Target, the DUF1573 domain-containing protein from Odoribacteraceae: MYKIILSLLCILGYSCTAPKPDLVLSTSIYDFGILETNHIYKGAVIIKNAGKGVLKIQAVDPDCSCTDVSVTKKELSAGDTCLLKFIYNTHLKSGKYENYICITANTDSLVHILQINSLVDL

Starting antibody Fv, with heavy (HC) and light (LC) chains each numbered sequentially: VH: EVQLVESGPGLVKPSETLSLTCTVSRFSISSDSWTWIRQPPGKGLEWIGGISSSGSTTYSSWAKSRVTISVDTSKNQFSLKLSSVTAADTAVYYCARFRDWDLDDPSGIDLWGQGTLVTVSS VL: DIQMTQSPSSLSASVGDRVTITCQSIKSKNPIPVGWYQQKPGKAPKLLIYETFSLQSGVPSRFSGSGSGTDFTLTISSLQPEDFATYYCAGEFSGPYWVTFGQGTKVEIK

The two are predicted to dock like this:
Amino acid sequence: MYKIILSLLCILGYSCTAPKPDLVLSTSIYDFGILETNHIYKGAVIIKNAGKGVLKIQAVDPDCSCTDVSVTKKELSAGDTCLLKFIYNTHLKSGKYENYICITANTDSLVHILQINSLVDL
Amino acid sequence: EVQLVESGPGLVKPSETLSLTCTVSRFSISSDSWTWIRQPPGKGLEWIGGISSSGSTTYSSWAKSRVTISVDTSKNQFSLKLSSVTAADTAVYYCARFRDWDLDDPSGIDLWGQGTLVTVSS
Amino acid sequence: DIQMTQSPSSLSASVGDRVTITCQSIKSKNPIPVGWYQQKPGKAPKLLIYETFSLQSGVPSRFSGSGSGTDFTLTISSLQPEDFATYYCAGEFSGPYWVTFGQGTKVEIK
């Protein structure tokens, strides 16, 4: 009796698929606030694998040569975390800026975006 | 083993400039980042500012108007000047290494001097 | 300006106790990596945990760090006699600043 019930639960899709990773950023927007021009500023956000599969971070790409980026781990087991670290250079900047870091991973979503905001020399 | 030693006057008169030097031994000062931290008697730690391996300086908001941090690579030293001192500037002053101006290196203040007490007599 | 607020300001504990110290970033929209430092009277601080989760070389494994959002925790799984000290959290990469310290937590013998 219960063996048939267990088989029906599997057919209903409770555990028949391969475990999937799920990349979660601690924030999608990082706001540096008011900055001075011609300085270097550091920031970080937490990447968490909220899924059941192994998360593989394949690339991290900034939109500007003003930004350098790295991750502290490229593979995260289920529930594991790492840091996305970045350095932002305000050389010759003045005004309001929105910059982006593109994170490519083995997730159903192809790309994950971190937006970086700053107000330079105001 | 790397050592940091603070040196400078232990007594400074109000309105004068507090001047401290940190001498770094057995490690090149030009390959890392360096910082000053103070601790008023019986109180907590307060970050003052730092200087990167590239020579870029960053200061806490209260320090910007009164503090200059500089490096002398020929003497393997970095310095702190704090102008217009008052009794509130009485503290133990620490020099320290803040590792990680490079995205691939770990962060943290991992090397500290023993500290030097500076008293501002009013 | 970002502030780091520690809780509690002091605690009393016995050898063998599990000790938990919390730190919260205030006025920050951003998660920040956190360092944890130990300071004994008359001594310079010593780094325990860097980048929120990572144990510094030479630090006993009874120390651990965790973080979620703006809340961060230092845990001592089994307090030892040498662990009675003041502990500071520090927000690293605190926006325009390199580091911002919490006000400290004194761990005393019960």

Every structure and every change in binding here comes from prediction, not from measurement.

## Candidate 1

Problem: Assume LC F53Y is introduced. Is binding to the target predicted to drop?

Solution: Yes, it is predicted to drop. Like phenylalanine, the tyrosine rests against target I46 and T81, so the contacts do not explain the loss. The added hydroxyl may pay a price for shedding water without finding a partner.

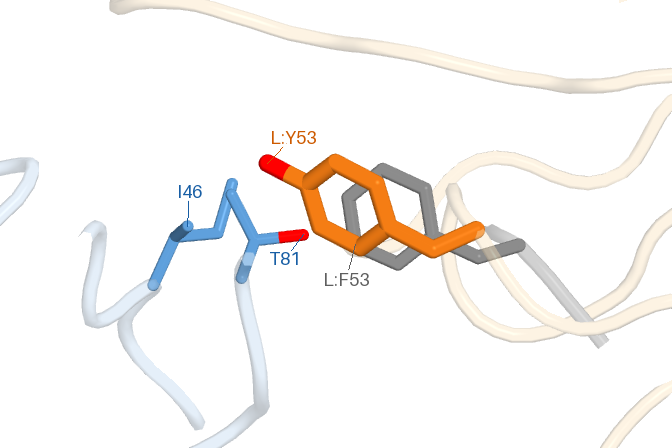
LC F53Y beside target I46 and T81, with the old side chain gray, the new one orange and target residues blue. These views use one predicted model apiece and draw its polar contacts as dashes; the text counts only contacts that most of the models share.

## Candidate 2

Problem: What is the verdict on HC L103G with LC N30M: a predicted help, a hindrance, or neither?

Solution: A hindrance. HC L103 lies against target D68, V69, S70, K85, F86 and I87, and its backbone hydrogen-bonds to S70. LC N30 touches target Y30 and hydrogen-bonds to the backbone of D31. The edited binder has no reliable pose. Losing either the leucine's greasy bulk or the asparagine's amide could be responsible.

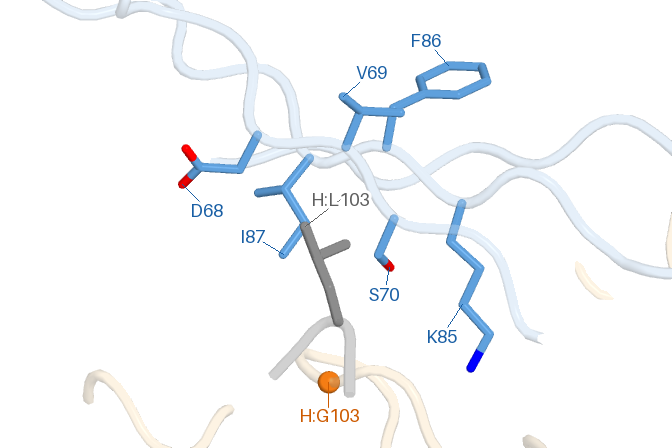
HC L103G with target D68, V69, S70, K85, F86 and I87.

## Candidate 3

Problem: Do LC K29N and LC G95A leave predicted binding unchanged?

Solution: Yes, roughly unchanged. LC position 29 gives up a faint contact with target D31. LC G95 only grazes target Y30, F32, Y41 and K42, whereas alanine settles against K42, and LC F53 picks up target C82. These small shifts may cancel, and the starting design stays.

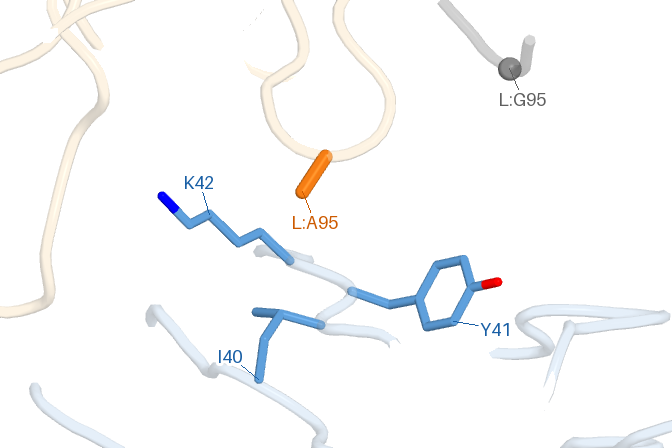
LC G95A near target I40, Y41 and K42, with the old binder laid onto the new pose.

## Candidate 4

Problem: Suppose HC L103W and LC E51Y go in. Is binding predicted to drop?

Solution: Yes, sharply. LC E51 touches target L83 and forms a salt bridge with target K85, which neutral tyrosine cannot do. Tryptophan may also be too bulky for the site HC L103 fills. No dependable pose emerges, so both explanations remain inferences.

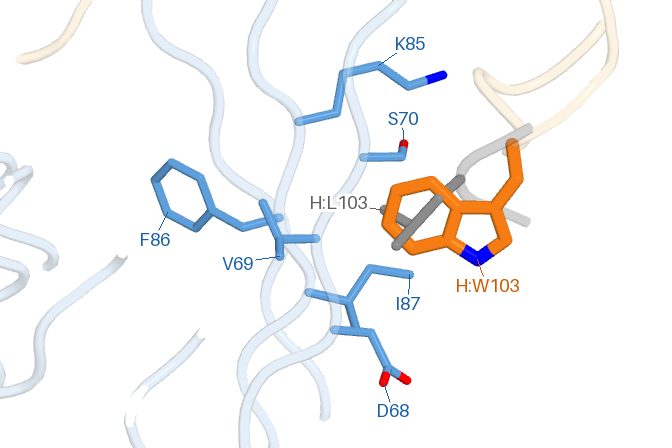
HC L103W with target D68, V69, S70, K85, F86 and I87.

## Candidate 5

Problem: Are HC L103G and LC F93S predicted to help, hinder, or do neither?

Solution: They hinder, and badly. Glycine removes the leucine side chain, while serine removes the LC ring lying against target K42. The pose becomes uncertain. The loss exceeds that of candidate 2, which shares HC L103G, so the accompanying edit appears to matter too.

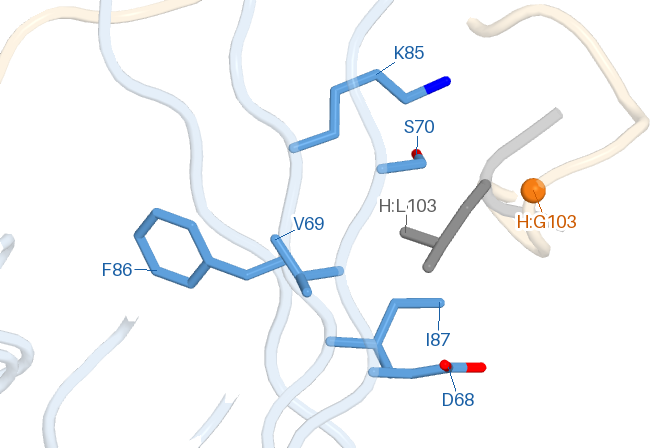
HC L103G amid target D68, V69, S70, K85, F86 and I87.

## Candidate 6

Problem: Does predicted binding stay the same with HC D102G and LC G95N?

Solution: No, it goes up. HC D102 only brushes target K85, whereas the glycine hydrogen-bonds to it through the backbone. LC N95 replaces glancing contacts with packing against target Y41 and K42 and a hydrogen bond to the K42 backbone, although LC P96 loses target Y41. Either new bond could contribute, and both edits carry forward in the best design so far.

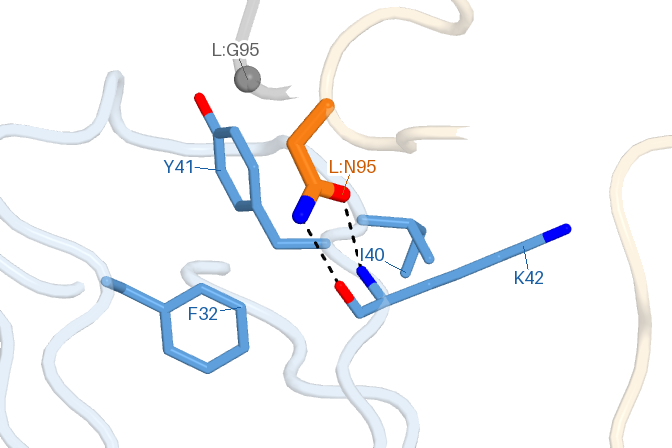
LC G95N near target F32, I40, Y41 and K42, with the old binder laid onto the new pose.

## Candidate 7

Problem: Assume HC L103R and LC N30D are introduced. Is binding predicted to fall?

Solution: Yes, by a wide margin, and the pose is no longer trustworthy. Arginine brings charge to the leucine's partly hydrophobic site beside target K85. Aspartate lacks the amide with which LC N30 can donate a hydrogen bond to the backbone of target D31, and may repel that acidic residue. Either could be at fault.

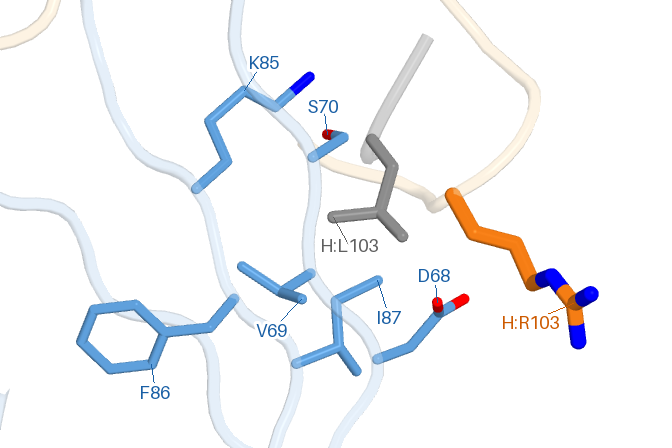
HC L103R with target D68, V69, S70, K85, F86 and I87.

## Candidate 8

Problem: What is the predicted verdict on HC S31D with LC Y97P: help, hindrance, or neither?

Solution: A hindrance. Neither position holds a steady contact with the target, before or after. Yet HC W101 loses target G43, and LC N95 loses both target Y41 and its bond to the K42 backbone. The edits seem to act indirectly, perhaps by shifting the loops.

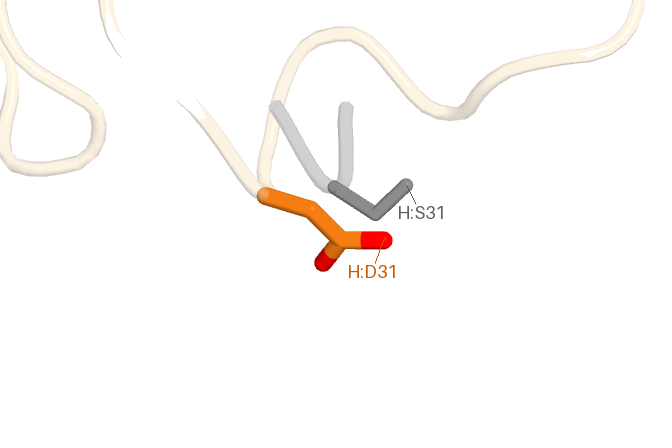
HC S31D, with no target residue close enough to be drawn.

## Candidate 9

Problem: Does HC W101Y leave predicted binding unchanged?

Solution: No, it goes down. The tryptophan lies against target K42, G43 and K85, and its backbone hydrogen-bonds to K42. Tyrosine keeps only the bond. HC G102 also loses its bond to target K85, while LC P31 gains target Y30. The lost packing and neighbouring bond probably outweigh that gain.

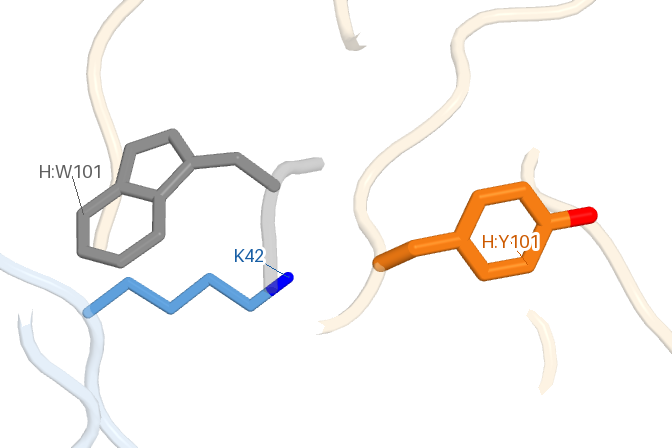
HC W101Y beside target K42, with the old binder laid onto the new pose.

## Candidate 10

Problem: Say LC P33L is introduced. Is binding predicted to drop?

Solution: No, it is predicted to rise. In the best design so far, the proline has no steady contact with the target. Leucine reaches target L83, a hydrophobic pairing that plausibly more than repays LC P31 losing target T27. The edit carries forward.

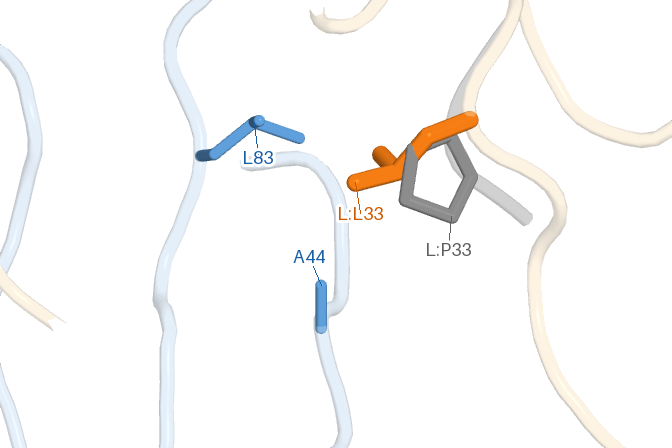
LC P33L near target A44 and L83.

## Candidate 11

Problem: Are HC G102D and LC Y97P a predicted help, a hindrance, or neither?

Solution: Neither, really. The restored HC aspartate keeps the backbone bond to target K85, so that bond does not require glycine. LC position 97 still has no steady contact. This hints that LC G95N mattered more in candidate 6, and HC S31D in candidate 8, though no candidate isolates them. Neither edit is kept.

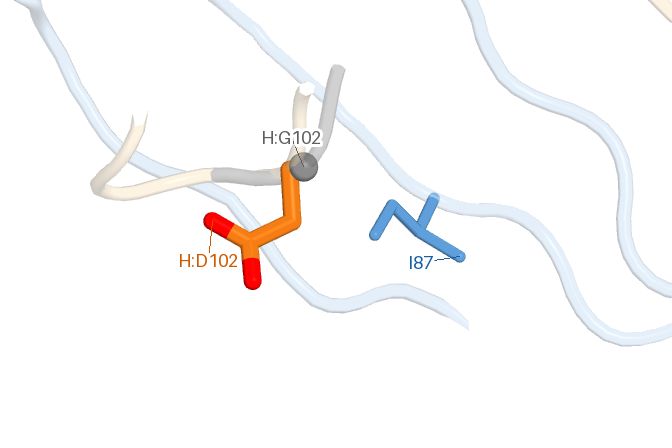
HC G102D near target I87.

## Candidate 12

Problem: Is predicted binding unchanged by HC D100I and LC F53W?

Solution: No, it goes far down. HC position 100 loses its light touch on target K42, and HC G102 loses its bond to target K85. LC W53 covers target I46, T81 and L83 just as phenylalanine does. LC P31 regains target T27 and LC S94 hydrogen-bonds to target Y30, to no avail. The aspartate may support the HC loop or complement the nearby lysine, but the larger ring could share the blame.

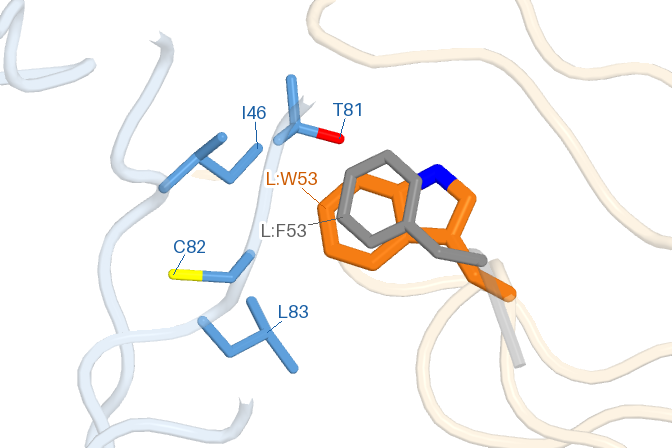
LC F53W with target I46, T81, C82 and L83.

## Candidate 13

Problem: Assume LC I32N is introduced. Is binding predicted to drop?

Solution: No, it is predicted to stay about level. Isoleucine has no steady contact, while asparagine hydrogen-bonds to target Y30. Such a bond may simply replace one made with water, bringing little net gain. The edit is not kept.

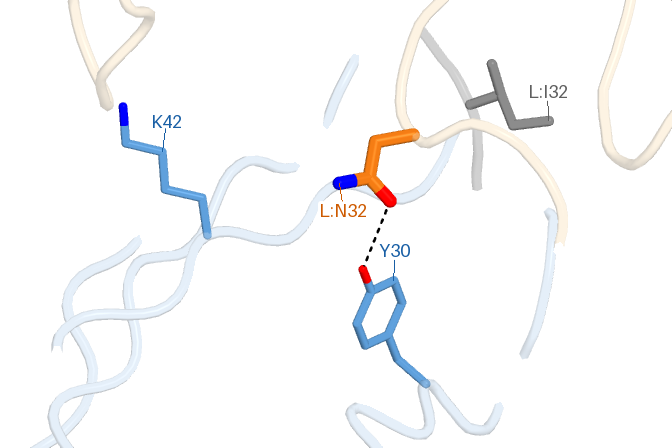
LC I32N near target Y30 and K42.

## Candidate 14

Problem: How are HC D100P and LC L33W predicted to act: as a help, a hindrance, or neither?

Solution: A large hindrance. LC W33 extends from target L83 to A44 and K85, LC I32 gains target A44, and LC N95 bonds to the backbone of target I34. However, HC position 100 loses its slight contact with target K42, and HC W101 loses target G43. Proline may distort the HC loop, or tryptophan may crowd the site despite touching more of it.

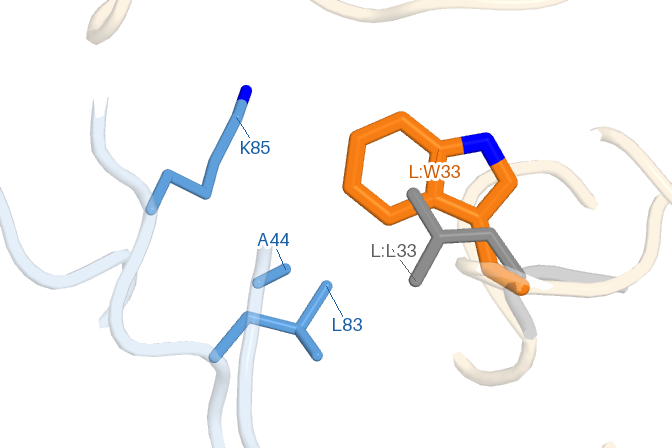
LC L33W with target A44, L83 and K85.

## Candidate 15

Problem: Do HC D104N and LC F53T leave predicted binding as it is?

Solution: Yes, more or less. HC position 104 just skims target S70 with either side chain. LC T53 trades the ring's packing on target I46, T81 and L83 for a hydrogen bond to T81. The exchange seems about even, suggesting that a ring is not essential here. The best design so far stands.

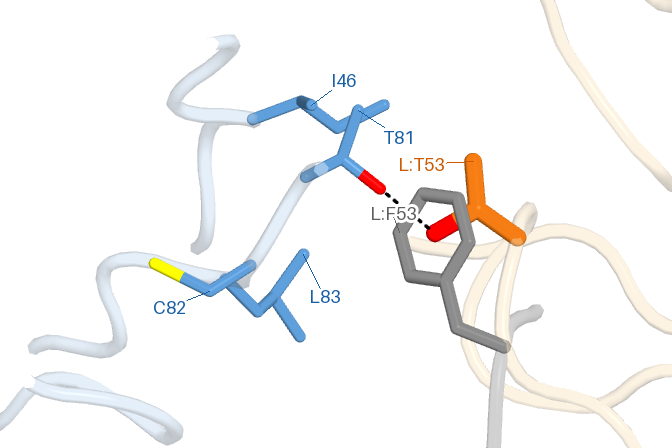
LC F53T with target I46, T81, C82 and L83.

## Candidate 16

Problem: Suppose HC L103Y and LC P31L are introduced. Is binding predicted to weaken?

Solution: Yes, it is predicted to weaken. HC Y103 touches target D68, V69 and S70, but loses K85, F86, I87 and the backbone bond to S70. LC position 31 moves from target Y30 to A44. A flat ring probably fits less well than branched leucine, though the LC edit may also cost something.

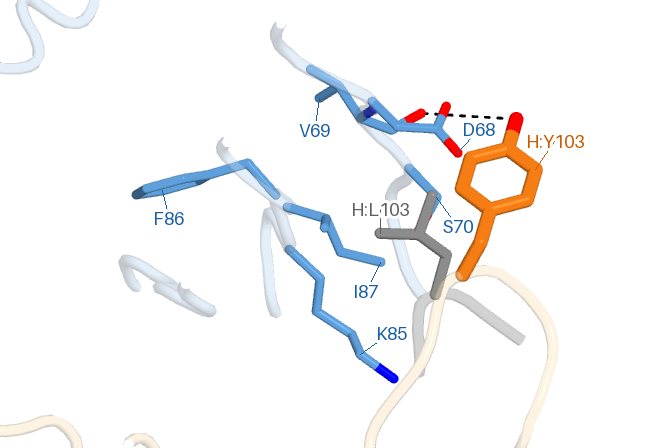
HC L103Y with target D68, V69, S70, K85, F86 and I87.

## Candidate 17

Problem: What is the verdict on HC S33N with HC W101I: a predicted help, a hindrance, or neither?

Solution: A help. HC position 33 has no steady contact either way. HC I101 stays against target K42 and G43 but gives up K85 and the backbone bond to K42. Meanwhile, HC D100 settles on target K42 and LC K29 on target D31. Compact isoleucine may let the binder seat more closely, though the asparagine could contribute indirectly. Both edits are kept.

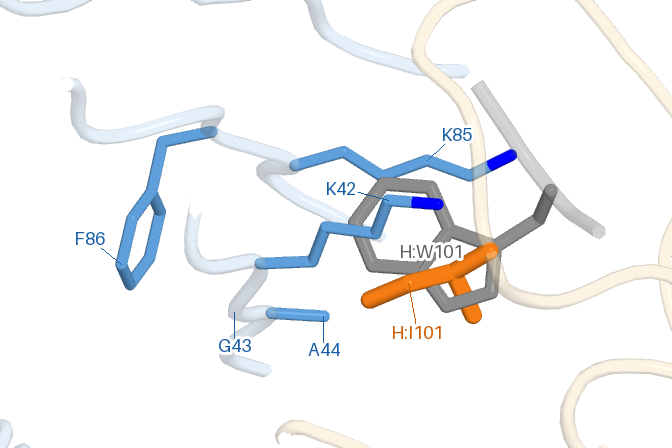
HC W101I with target K42, G43, A44, K85 and F86.

## The final design and what the target favors

Candidate 17 is the best overall, carrying HC S33N, W101I and D102G with LC P33L and G95N. It is predicted to bind far better than the start, with a confidently modelled interface.

Final sequence: VH: EVQLVESGPGLVKPSETLSLTCTVSRFSISSDNWTWIRQPPGKGLEWIGGISSSGSTTYSSWAKSRVTISVDTSKNQFSLKLSSVTAADTAVYYCARFRDIGLDDPSGIDLWGQGTLVTVSS VL: DIQMTQSPSSLSASVGDRVTITCQSIKSKNPILVGWYQQKPGKAPKLLIYETFSLQSGVPSRFSGSGSGTDFTLTISSLQPEDFATYYCAGEFSNPYWVTFGQGTKVEIK

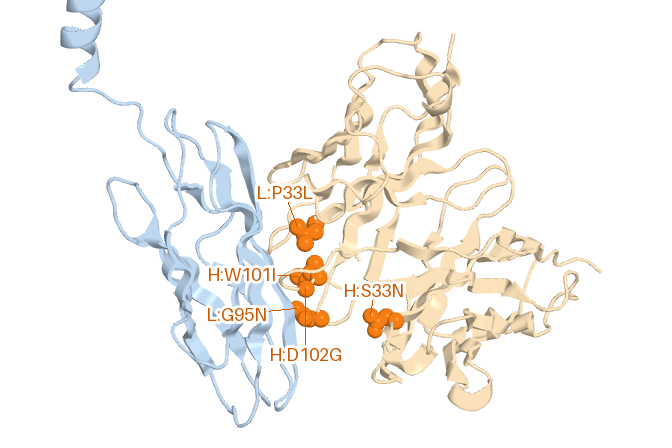
The final complex, target pale blue and binder pale orange, with side chains that differ from the start as orange spheres.

The predictions favor leucine at HC 103, spanning target D68 to S70 and K85 to I87. Every candidate replacing it fares worse, although each also carries another edit. Target L83 suits a medium hydrophobic side chain at LC 33, the only gain traced to a single edit, with phenylalanine at LC 53 alongside.

Around target K42, the favored design places aspartate at HC 100, isoleucine at HC 101, and an asparagine at LC 95 that bonds to the target backbone. Target K85 takes a salt bridge from LC E51 and a backbone bond from HC 102, where glycine or aspartate serves. At target Y30 and D31, LC N30 supplies an amide, LC P31 packing and LC K29 a complementary charge.

The predictions disfavor tyrosine at LC 53 or HC 101. On the evidence of paired edits, they also warn against replacing HC D100, HC L103, LC N30 or LC E51, and against tryptophan at LC 33 or 53. Extra contacts alone do not ensure better predicted binding, and edits away from the interface can still disturb it.